# Antibody Fv variants against a DsrE family protein

The target is a DsrE family protein from a Chloroflexota bacterium.

Target sequence: MHLVLCLLSGPRSEGAHTVKALATAALEGGHRVSVFLAGDGTGHGETLAPLRQAGARVVGCSADAAVRGWDRPGMPGRGSFVDLGEMAADADHLLVF

Starting heavy (HC) and light (LC) chains, each numbered sequentially: VH: EVQLQQSGPELVKPGASVKMSCKASGYTGHINLSHWVKQKPGQGLEWIGYIGTKNGNTKYNEKFKGKATLTSDKSSSTAYMELSSLTSEDSAVYYCARGFLLEYWGQGTLVTVSA VL: DIVMTQSPATLSVTPGDRVSLSCRASQSVTHDVHWYRQKSHESPRLLIKYHNDLESGIPSRFSGSGSGSDFTLSINSVEPEDVGVYYCQNSNTKVYTFGSGTKLEIK

Co-folded model of the target and the binder:
């Protein structure tokens, strides 16, 4: 199973906590997890490090990050909504937070 | 820092079984699938399977079903692999690795099957 | 099972050379290709995950590219410490499959 989680809310949001919990459970079940960061979600960095270290694919929208002035060390792979489209085409489930 | 310590080398006879261990230490708050990988001398890597260290769920490469049995002890953060009905084809280094993508590796356990 | 074909089998280079290692999957694996290096007498070490995501602590001279079935690991200026066997691996299917490896050595 491939679970795709689109995170639009910032690091302190209830949505961010939900994404971490769902991703952790799915990875422990041996399922592929992709997280796409858009909007305020591109403010994540170290808060998603555990998921990335646990094997989730994490990709951020570079344009959304640039508009917000966010360019920080350790930001997960830079991408665009083209990457989200590719993830969605391969996903068994796509959830937005 | 995650560290994986594997049990020592084994010299065994054909037809016997061997059970090896892999103990994790350090920060382990991430997802912990425990994988096993075979490497014959001078050859490449072959994935055997994994066990979920929290839930005990297993997944095997079909080639190793009936050959390898994966178990774990949640309280000690230790994963085990037992190889049965050993032949010379089973002589290899066996690695454990942790994470969804084999992020952390043990030092390997050498198994030698010799008459 | 998906077969991961690596080429070349051996690559002999001079320090400072730019090199590219090829990995081809027998069917599409989207972006689920990962690269490892194994130095002599050592365990493998993860270098790049999800085709282009550099693992923490890996030098920036390493990079990855590709999608679908064709993937490349590049080293823009080889250093002597880069000697070893490089494996690609897919995680898109039921079985994690490694390629046969490319041995990188210094002339």
């Amino acid at each position: 199973m491939h679970l795709v989680l689109c995170l639009l809310s910032g690091p302190r949001s209830e949505g961010a906590h939900t994404v971490k919990a769902l991703a952790t459970a799915a990875l422990e079940g041996g399922h592929r997890v992709s997280v796409f960061l858009a909007g305020d979600g591109t403010g994540h960095g170290e808060t998603l490090a555990p998921l990335r270290q646990a094997g989730a694919r994490v990709v951020g929208c570079s344009a959304d990050a640039a508009v917000r002035g966010w360019d920080r060390p350790g930001m997960p792979g830079r991408g665009s909504f083209v990457d989200l489209g590719e993830m969605a085409a391969d996903a068994d489930h796509l959830l937005v937070f | 820092e995650v560290q994986l310590q594997q049990s020592g080398p084994e010299l065994v006879k054909p037809g016997a079984s061997v059970k090896m261990s892999c103990k994790a230490s350090g920060y382990t708050g991430h997802i912990n699938l425990s994988h096993w990988v075979k490497q014959k001398p001078g050859q490449g890597l072959e994935w055997i399977g994994y066990i979920g260290t929290k839930n005990g769920n297993t997944k095997y490469n079909e080639k190793f079903k009936g050959k390898a049995t994966l178990t774990s002890d949640k309280s000690s953060s230790t994963a085990y692999m037992e190889l049965s009905s050993l032949t010379s084809e089973d002589s290899a280094v066996y690695y454990c690795a942790r994470g969804f993508l084999l992020e952390y590796w043990g030092q390997g356990t050498l198994v030698t099957v010799s008459a | 099972d998906i077969v991961m074909t690596q080429s070349p089998a051996t690559l002999s280079v001079t320090p400072g050379d730019r090199v590219s290692l090829s990995c081809r999957a027998s069917q599409s694996v989207t972006h689920d290709v990962h690269w490892y290096r194994q130095k002599s007498h050592e365990s493998p070490r993860l270098l790049i995950k999800y085709h282009n995501d550099l693992e923490s602590g890996i030098p920036s001279r390493f990079s990855g590219s590709g999608s679908g079935s064709d993937f490349t690991l590049s080293i823009n200026s080889v250093e002597p410490e880069d000697v070893g066997v490089y494996y690609c691996q897919n995680s898109n299917t039921k079985v994690y499959t490694f390629g046969s490896g490319t041995k990188l050595e210094i002339k």

Every structure and effect described here is predicted, and none comes from a binding measurement.

## HC E103→D, LC Y50→K

HC E103 hydrogen-bonds to the backbone of target G55. LC Y50 does the same and lies against target G55, A56 and R57. When introduced into the starting design, E103→D and Y50→K are predicted to impair binding severely, so that design remains the template.

The variant has no reliable docked structure. Lysine may be at fault, since it replaces an aromatic surface with a positive charge near target R57, but the shorter aspartate could also contribute.

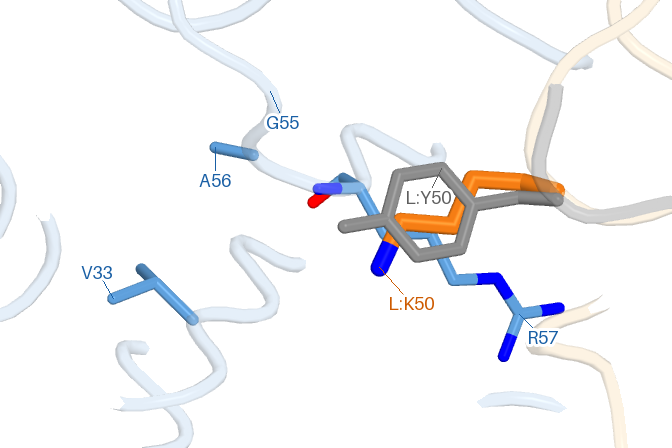
LC Y50→K overlaid on the template's pose near target G55, A56 and R57, with the old side chain gray, the new one orange and target residues blue. These views use one predicted model apiece and draw its polar contacts as dashes; a bond that most other predictions lack is treated as absent in the text.

## HC L102→M, LC D32→A

HC L102 has no lasting target contact. LC D32 forms a salt bridge with target R32 but sits near the like-charged target D90. The L102→M, D32→A variant looks like a better binder in the prediction and becomes the template.

LC A32 rests against target R32, while HC M102 still makes no steady contact. New hydrogen bonds join HC N32 to the target A54 backbone and LC T30 to target D90. Relief of repulsion from D90 may outweigh the lost salt bridge, though neither substitution is tested alone.

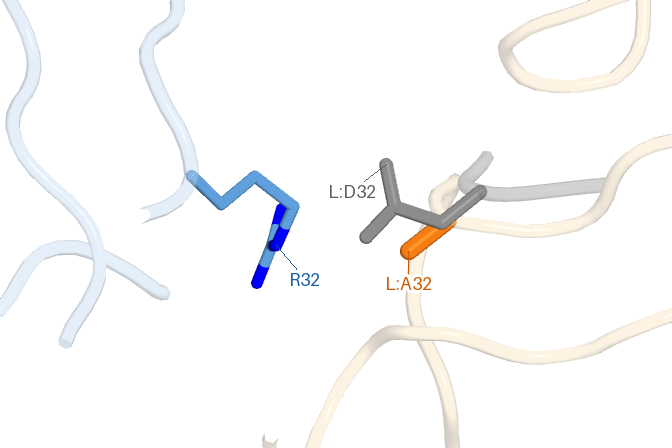
LC D32→A beside target R32.

## HC N55→S, HC F100→R

HC N55 hydrogen-bonds to the target E28 backbone, and HC F100 nestles against target L27, G30, H31, R32 and G55. Variant N55→S, F100→R is predicted to be strongly affinity-lowering and is dropped.

No dependable binding mode emerges. Arginine probably fits poorly where a nonpolar ring meets target L27 and R32, and serine may be too short to reach E28.

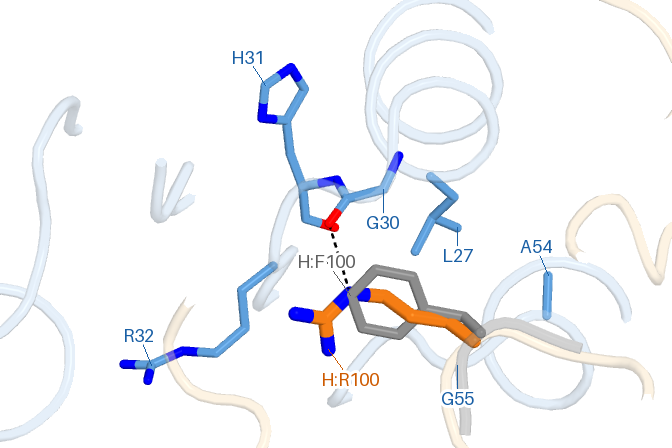
HC F100→R with target L27, G30, H31, R32 and G55.

## HC I31→V, HC F100→R, LC H31→Y

HC I31 makes no steady contact, HC F100 covers the patch around target L27, and LC H31 leans on target R57. Together, I31→V, F100→R and H31→Y are expected to weaken binding greatly, and the template is unchanged.

The complex cannot be modelled with confidence. Suspicion falls on HC R100, which this variant shares with the previous one.

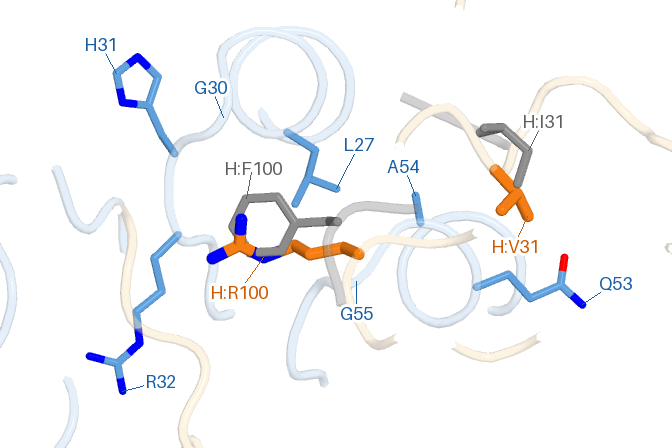
HC F100→R and I31→V near target L27, G30, H31, R32 and G55.

## HC L101→V, LC Y50→D

HC L101 touches target G55. In this template, LC Y50 contacts target R32, A56 and R57 and bonds to the G55 backbone. The L101→V, Y50→D variant looks like a far worse binder in the model and is discarded.

Its placement on the target is uncertain. Aspartate might seem a good partner for the nearby arginines, but it lacks tyrosine's reach and flat face, which may matter more than charge. Valine's share is unknown.

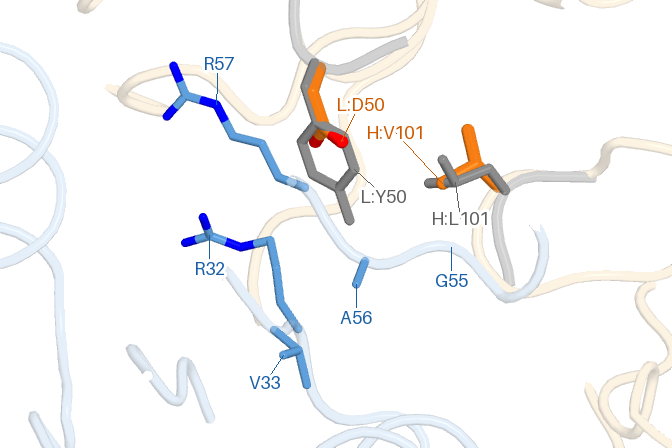
LC Y50→D and HC L101→V overlaid on the template's pose near target R32, G55, A56 and R57.

## HC F100→R, LC H31→Y

HC F100 sits against target L27, G30, H31, R32 and G55, and LC H31 against target R57. Variant F100→R, H31→Y is computed to lower affinity sharply, so the template stays.

No trustworthy pose results even with HC I31 intact, so I31→V is not needed for the earlier loss. The effects of the arginine and tyrosine remain entangled.

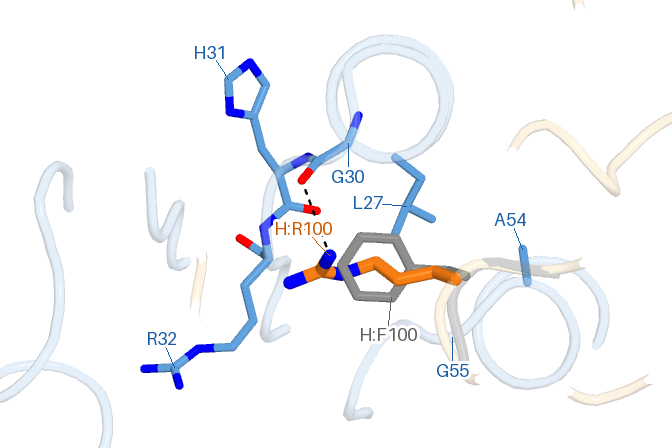
HC F100→R among target L27, G30, H31, R32 and G55.

## LC H51→A, LC N92→Y

LC H51 only grazes target R57, while LC N92 hydrogen-bonds to target R32. Introducing H51→A and N92→Y greatly impairs predicted binding, and neither is kept.

The model finds no convincing placement. A rigid ring at LC 92 may crowd target R32 and disrupt the hydrogen bond, although LC H51 could also be supporting its own loop.

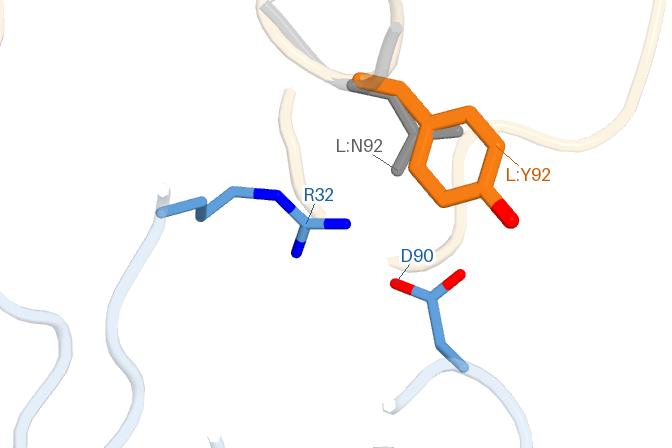
LC N92→Y overlaid on the template's pose beside target R32 and D90.

## HC I31→V, HC K54→S, HC F100→R

HC I31 has no stable contact, HC K54 forms a salt bridge with target E28, and HC F100 lies on the L27 patch of the target. The I31→V, K54→S, F100→R variant looks like a much poorer binder in the prediction and is set aside.

Docking is again unreliable. Serine cannot form the salt bridge, but losing the phenylalanine is the likelier cause, given the other HC R100 variants.

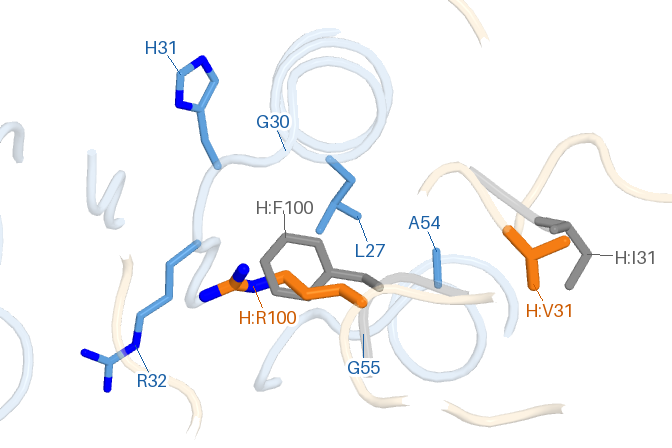
HC F100→R and I31→V with target L27, G30, H31, R32 and G55.

## HC Y50→L, LC Y50→R, LC K94→R

HC Y50 brushes target G29 and G30, LC Y50 contacts target R32 and G55 through R57, and LC K94 has no steady partner. The variant with HC Y50→L, LC Y50→R and LC K94→R is predicted to be strongly affinity-lowering and is not adopted.

No well-defined complex is obtained. Arginine at LC 50 would face target arginines, but since aspartate fares no better, the missing ring is the simpler explanation.

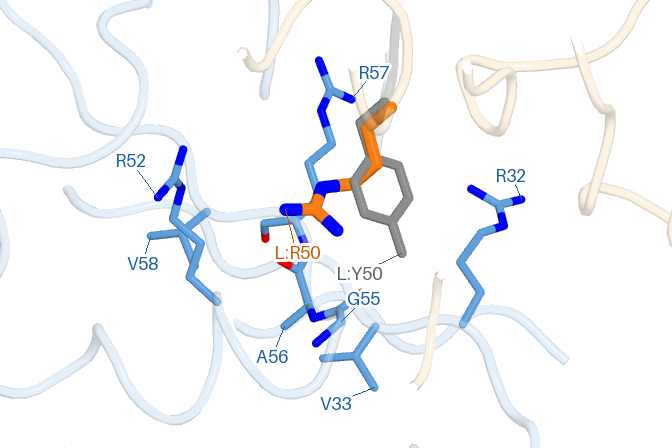
LC Y50→R overlaid on the template's pose near target R32, R52, G55, A56 and R57.

## HC E103→L, LC T30→S

HC E103 now only skims target Q53, A54 and G55. LC T30 touches and hydrogen-bonds to target D90. When introduced together, E103→L and T30→S improve predicted binding, giving a new template.

HC L103 grazes target Q53, and LC S30 touches D90 without the hydrogen bond. HC N32 switches its hydrogen bond from target A54 to E28, and HC Y50 settles against target G30. HC K54 loses packing with target E28, as does LC K49 with target R52. These mixed changes do not clearly explain the gain.

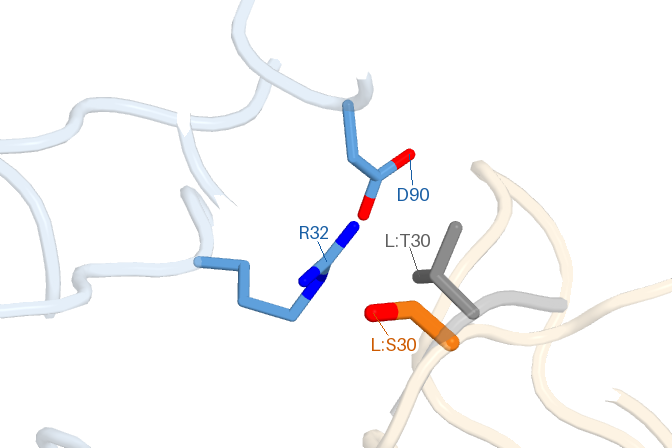
LC T30→S near target R32 and D90.

## HC F100→W, LC S30→T, LC Y96→T

HC F100 spans the target patch from L27 to G55, LC S30 touches target D90, and LC Y96 lightly meets target G30. The F100→W, S30→T, Y96→T variant looks like a worse binder in the model, and the template is retained.

HC W100 keeps target L27, G30, H31 and R32 and bonds to the H31 backbone, but loses G55. LC T30 only skims target R32 and D90, and LC T96 has no steady contact. The HC N32 bond to target E28 and HC Y50 packing with target G30 disappear. An aromatic ring at HC 100 seems to preserve docking, though the larger one may shift the fit.

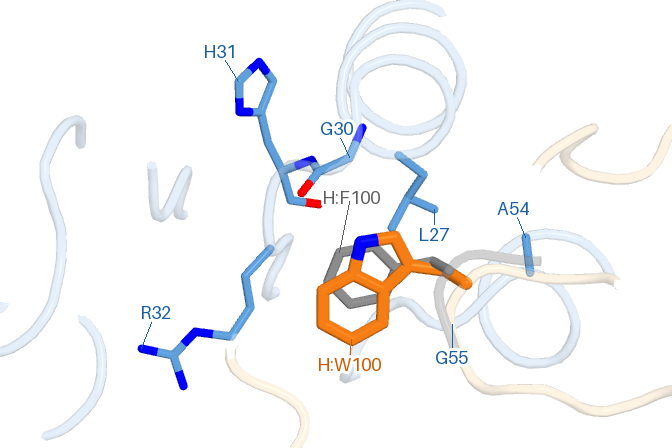
HC F100→W with target L27, G30, H31, R32 and G55.

## LC S30→A, LC Y50→R

LC S30 rests on target D90, and LC Y50 lies along target G55, A56 and R57, bonding to the G55 backbone. Variant S30→A, Y50→R is expected to lower affinity greatly and is dropped.

It yields no credible pose. With only a small change accompanying it, the loss of LC Y50 is the probable cause.

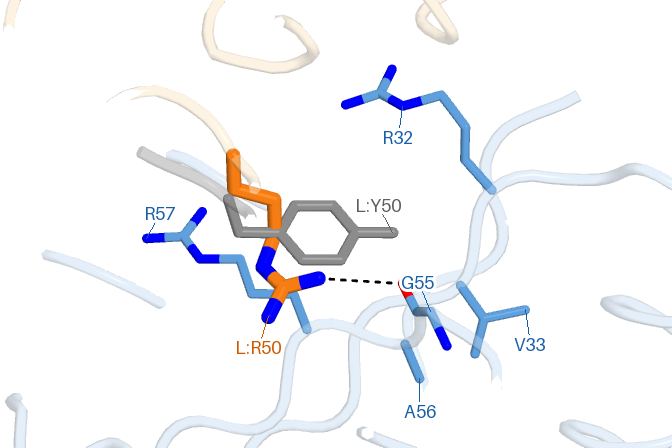
LC Y50→R near target R32, G55, A56 and R57.

## HC L33→Y, HC F100→R, LC H31→Y

HC L33 touches target G30, HC F100 covers the adjoining patch, and LC H31 contacts target R57. Introducing L33→Y, F100→R and H31→Y severely impairs modelled binding, leaving the template in place.

The binding mode is unresolved. The tyrosine at HC 33 apparently cannot rescue the F100→R, H31→Y pair.

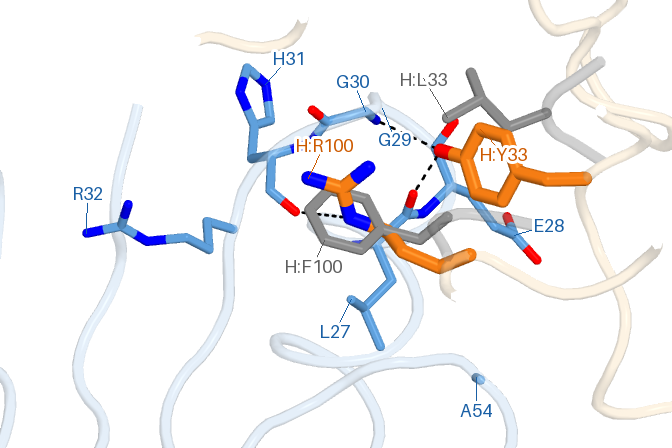
HC F100→R and L33→Y near target L27, E28, G30, H31 and R32.

## HC N32→H, HC L33→Y

HC N32 hydrogen-bonds to target E28, and HC L33 lies against target G30. The N32→H, L33→Y variant looks like a weaker binder in the prediction and is not carried forward.

HC H32 touches E28 without a hydrogen bond. HC Y33 contacts target E28 and G30 and bonds to the backbone of L27, E28 and G30. LC H31 gains target E86, while HC Y50 loses target G30. The new bonds may not repay the lost interactions or the cost of burying polar groups, but the contacts alone do not settle this.

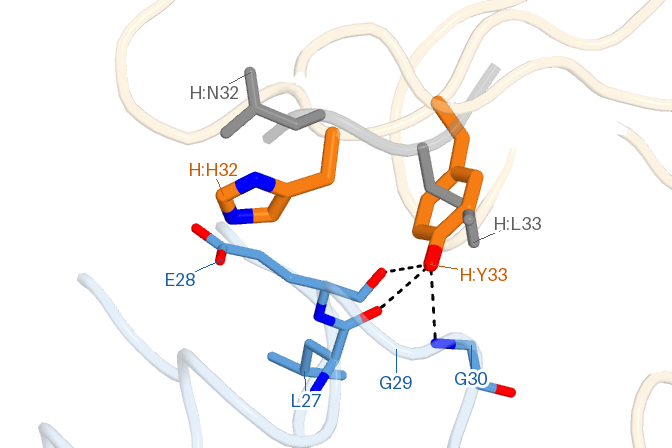
HC L33→Y and N32→H beside target L27, E28, G29 and G30.

## HC F100→S, LC H31→W

HC F100 contacts target L27, G30, H31, R32 and G55, while LC H31 meets target R57. Variant F100→S, H31→W is computed to be strongly affinity-lowering and is discarded.

No pose can be assigned reliably. Serine would leave the ring's space largely empty, suggesting that arginine's charge is not the only problem at HC 100. Tryptophan may also crowd target R57.

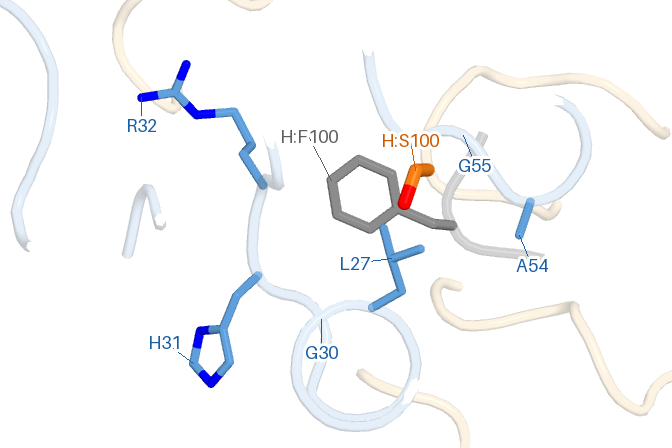
HC F100→S with target L27, G30, H31, R32 and G55.

## HC F100→I, HC L103→Y, LC S30→R

HC F100 occupies the patch around target G30, HC L103 grazes target Q53, and LC S30 touches target D90. Combined, F100→I, L103→Y and S30→R are predicted to impair binding greatly, so the template stands.

The complex is again poorly defined. Isoleucine is nonpolar but branched, so a flat ring may matter beyond hydrophobicity. The two bulkier substitutions could also contribute.

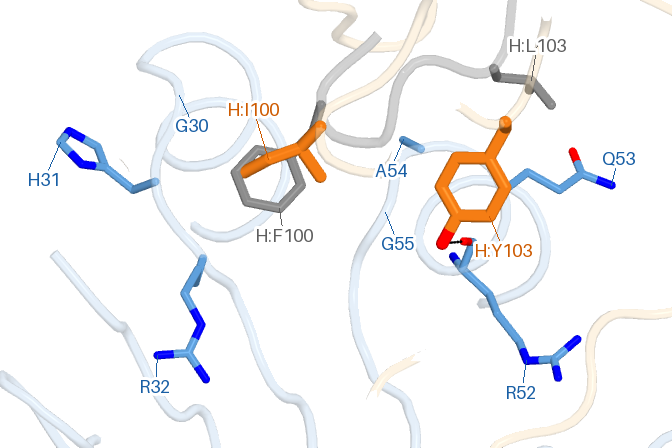
HC F100→I and L103→Y near target G30, H31, R32, Q53 and G55.

## HC H30→I, HC I31→V, LC N92→R

HC H30 touches target A54, HC I31 has no steady contact, and LC N92 hydrogen-bonds to target R32. The H30→I, I31→V, N92→R variant looks like a better binder in the prediction and becomes the template.

HC I30 contacts target T24 and A54, and HC V31 reaches target L27. LC R92 forms a salt bridge with target D90 and bonds through its backbone to target R32, despite their like charges. LC H31 gains target E86, HC N32 now bonds to target E28 through its backbone, and HC Y50 loses target G30. Added nonpolar contact and the salt bridge plausibly help, but their shares are unknown.

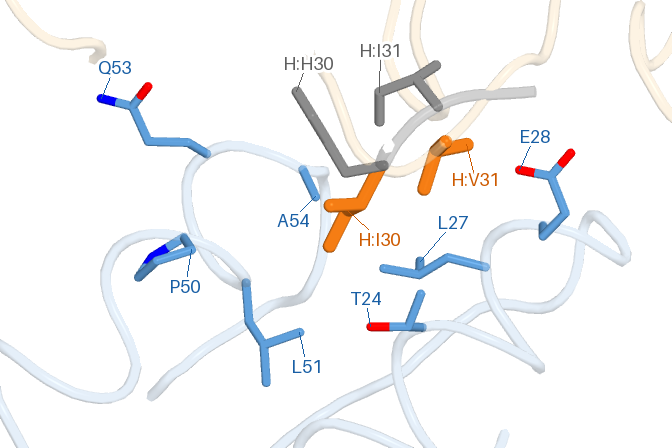
HC H30→I and I31→V near target T24, L27 and A54.

## Resulting design

This last template is the best overall, carrying HC H30→I, I31→V, L102→M and E103→L with LC T30→S, D32→A and N92→R. It is predicted to bind far better than the starting design, with moderate confidence in the interface.

Final sequences: VH: EVQLQQSGPELVKPGASVKMSCKASGYTGIVNLSHWVKQKPGQGLEWIGYIGTKNGNTKYNEKFKGKATLTSDKSSSTAYMELSSLTSEDSAVYYCARGFLMLYWGQGTLVTVSA VL: DIVMTQSPATLSVTPGDRVSLSCRASQSVSHAVHWYRQKSHESPRLLIKYHNDLESGIPSRFSGSGSGSDFTLSINSVEPEDVGVYYCQNSRTKVYTFGSGTKLEIK

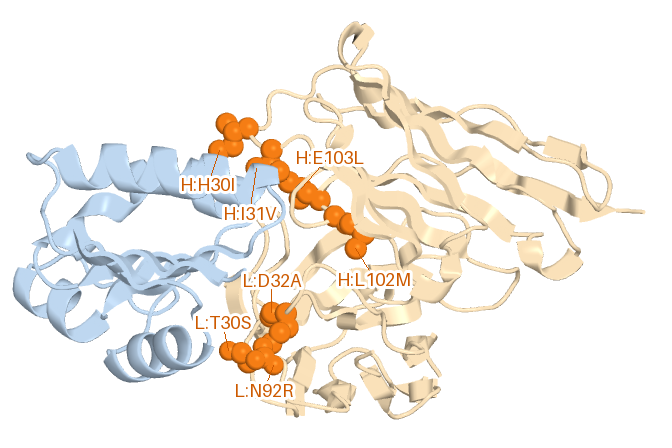
The final complex, with the target pale blue, the binder pale orange and side chains that differ from the start as orange spheres.

## What the target wants from a binder

The predictions favor two aromatic anchors: phenylalanine at HC 100, against target L27, G30, H31, R32 and G55, and tyrosine at LC 50, along target G55 to R57 with a backbone hydrogen bond. Every variant replacing either fares worse, with HC W100 the least damaging, although all carry other substitutions too.

Around these anchors, the predictions favor aliphatic residues at HC 30 and 31 for target T24, L27 and A54, and a small neutral residue at LC 32. Near target D90 they favor serine at LC 30 and arginine at LC 92. The best design also keeps HC L101 on target G55, LC H31 against target R57 and E86, and LC K49 and D53 at target R52, the latter in a salt bridge.

The predictions argue against charged or nonaromatic replacements for the anchors and, more tentatively, against an acid at LC 32 or bulky rings at LC 92 and HC 32 and 33.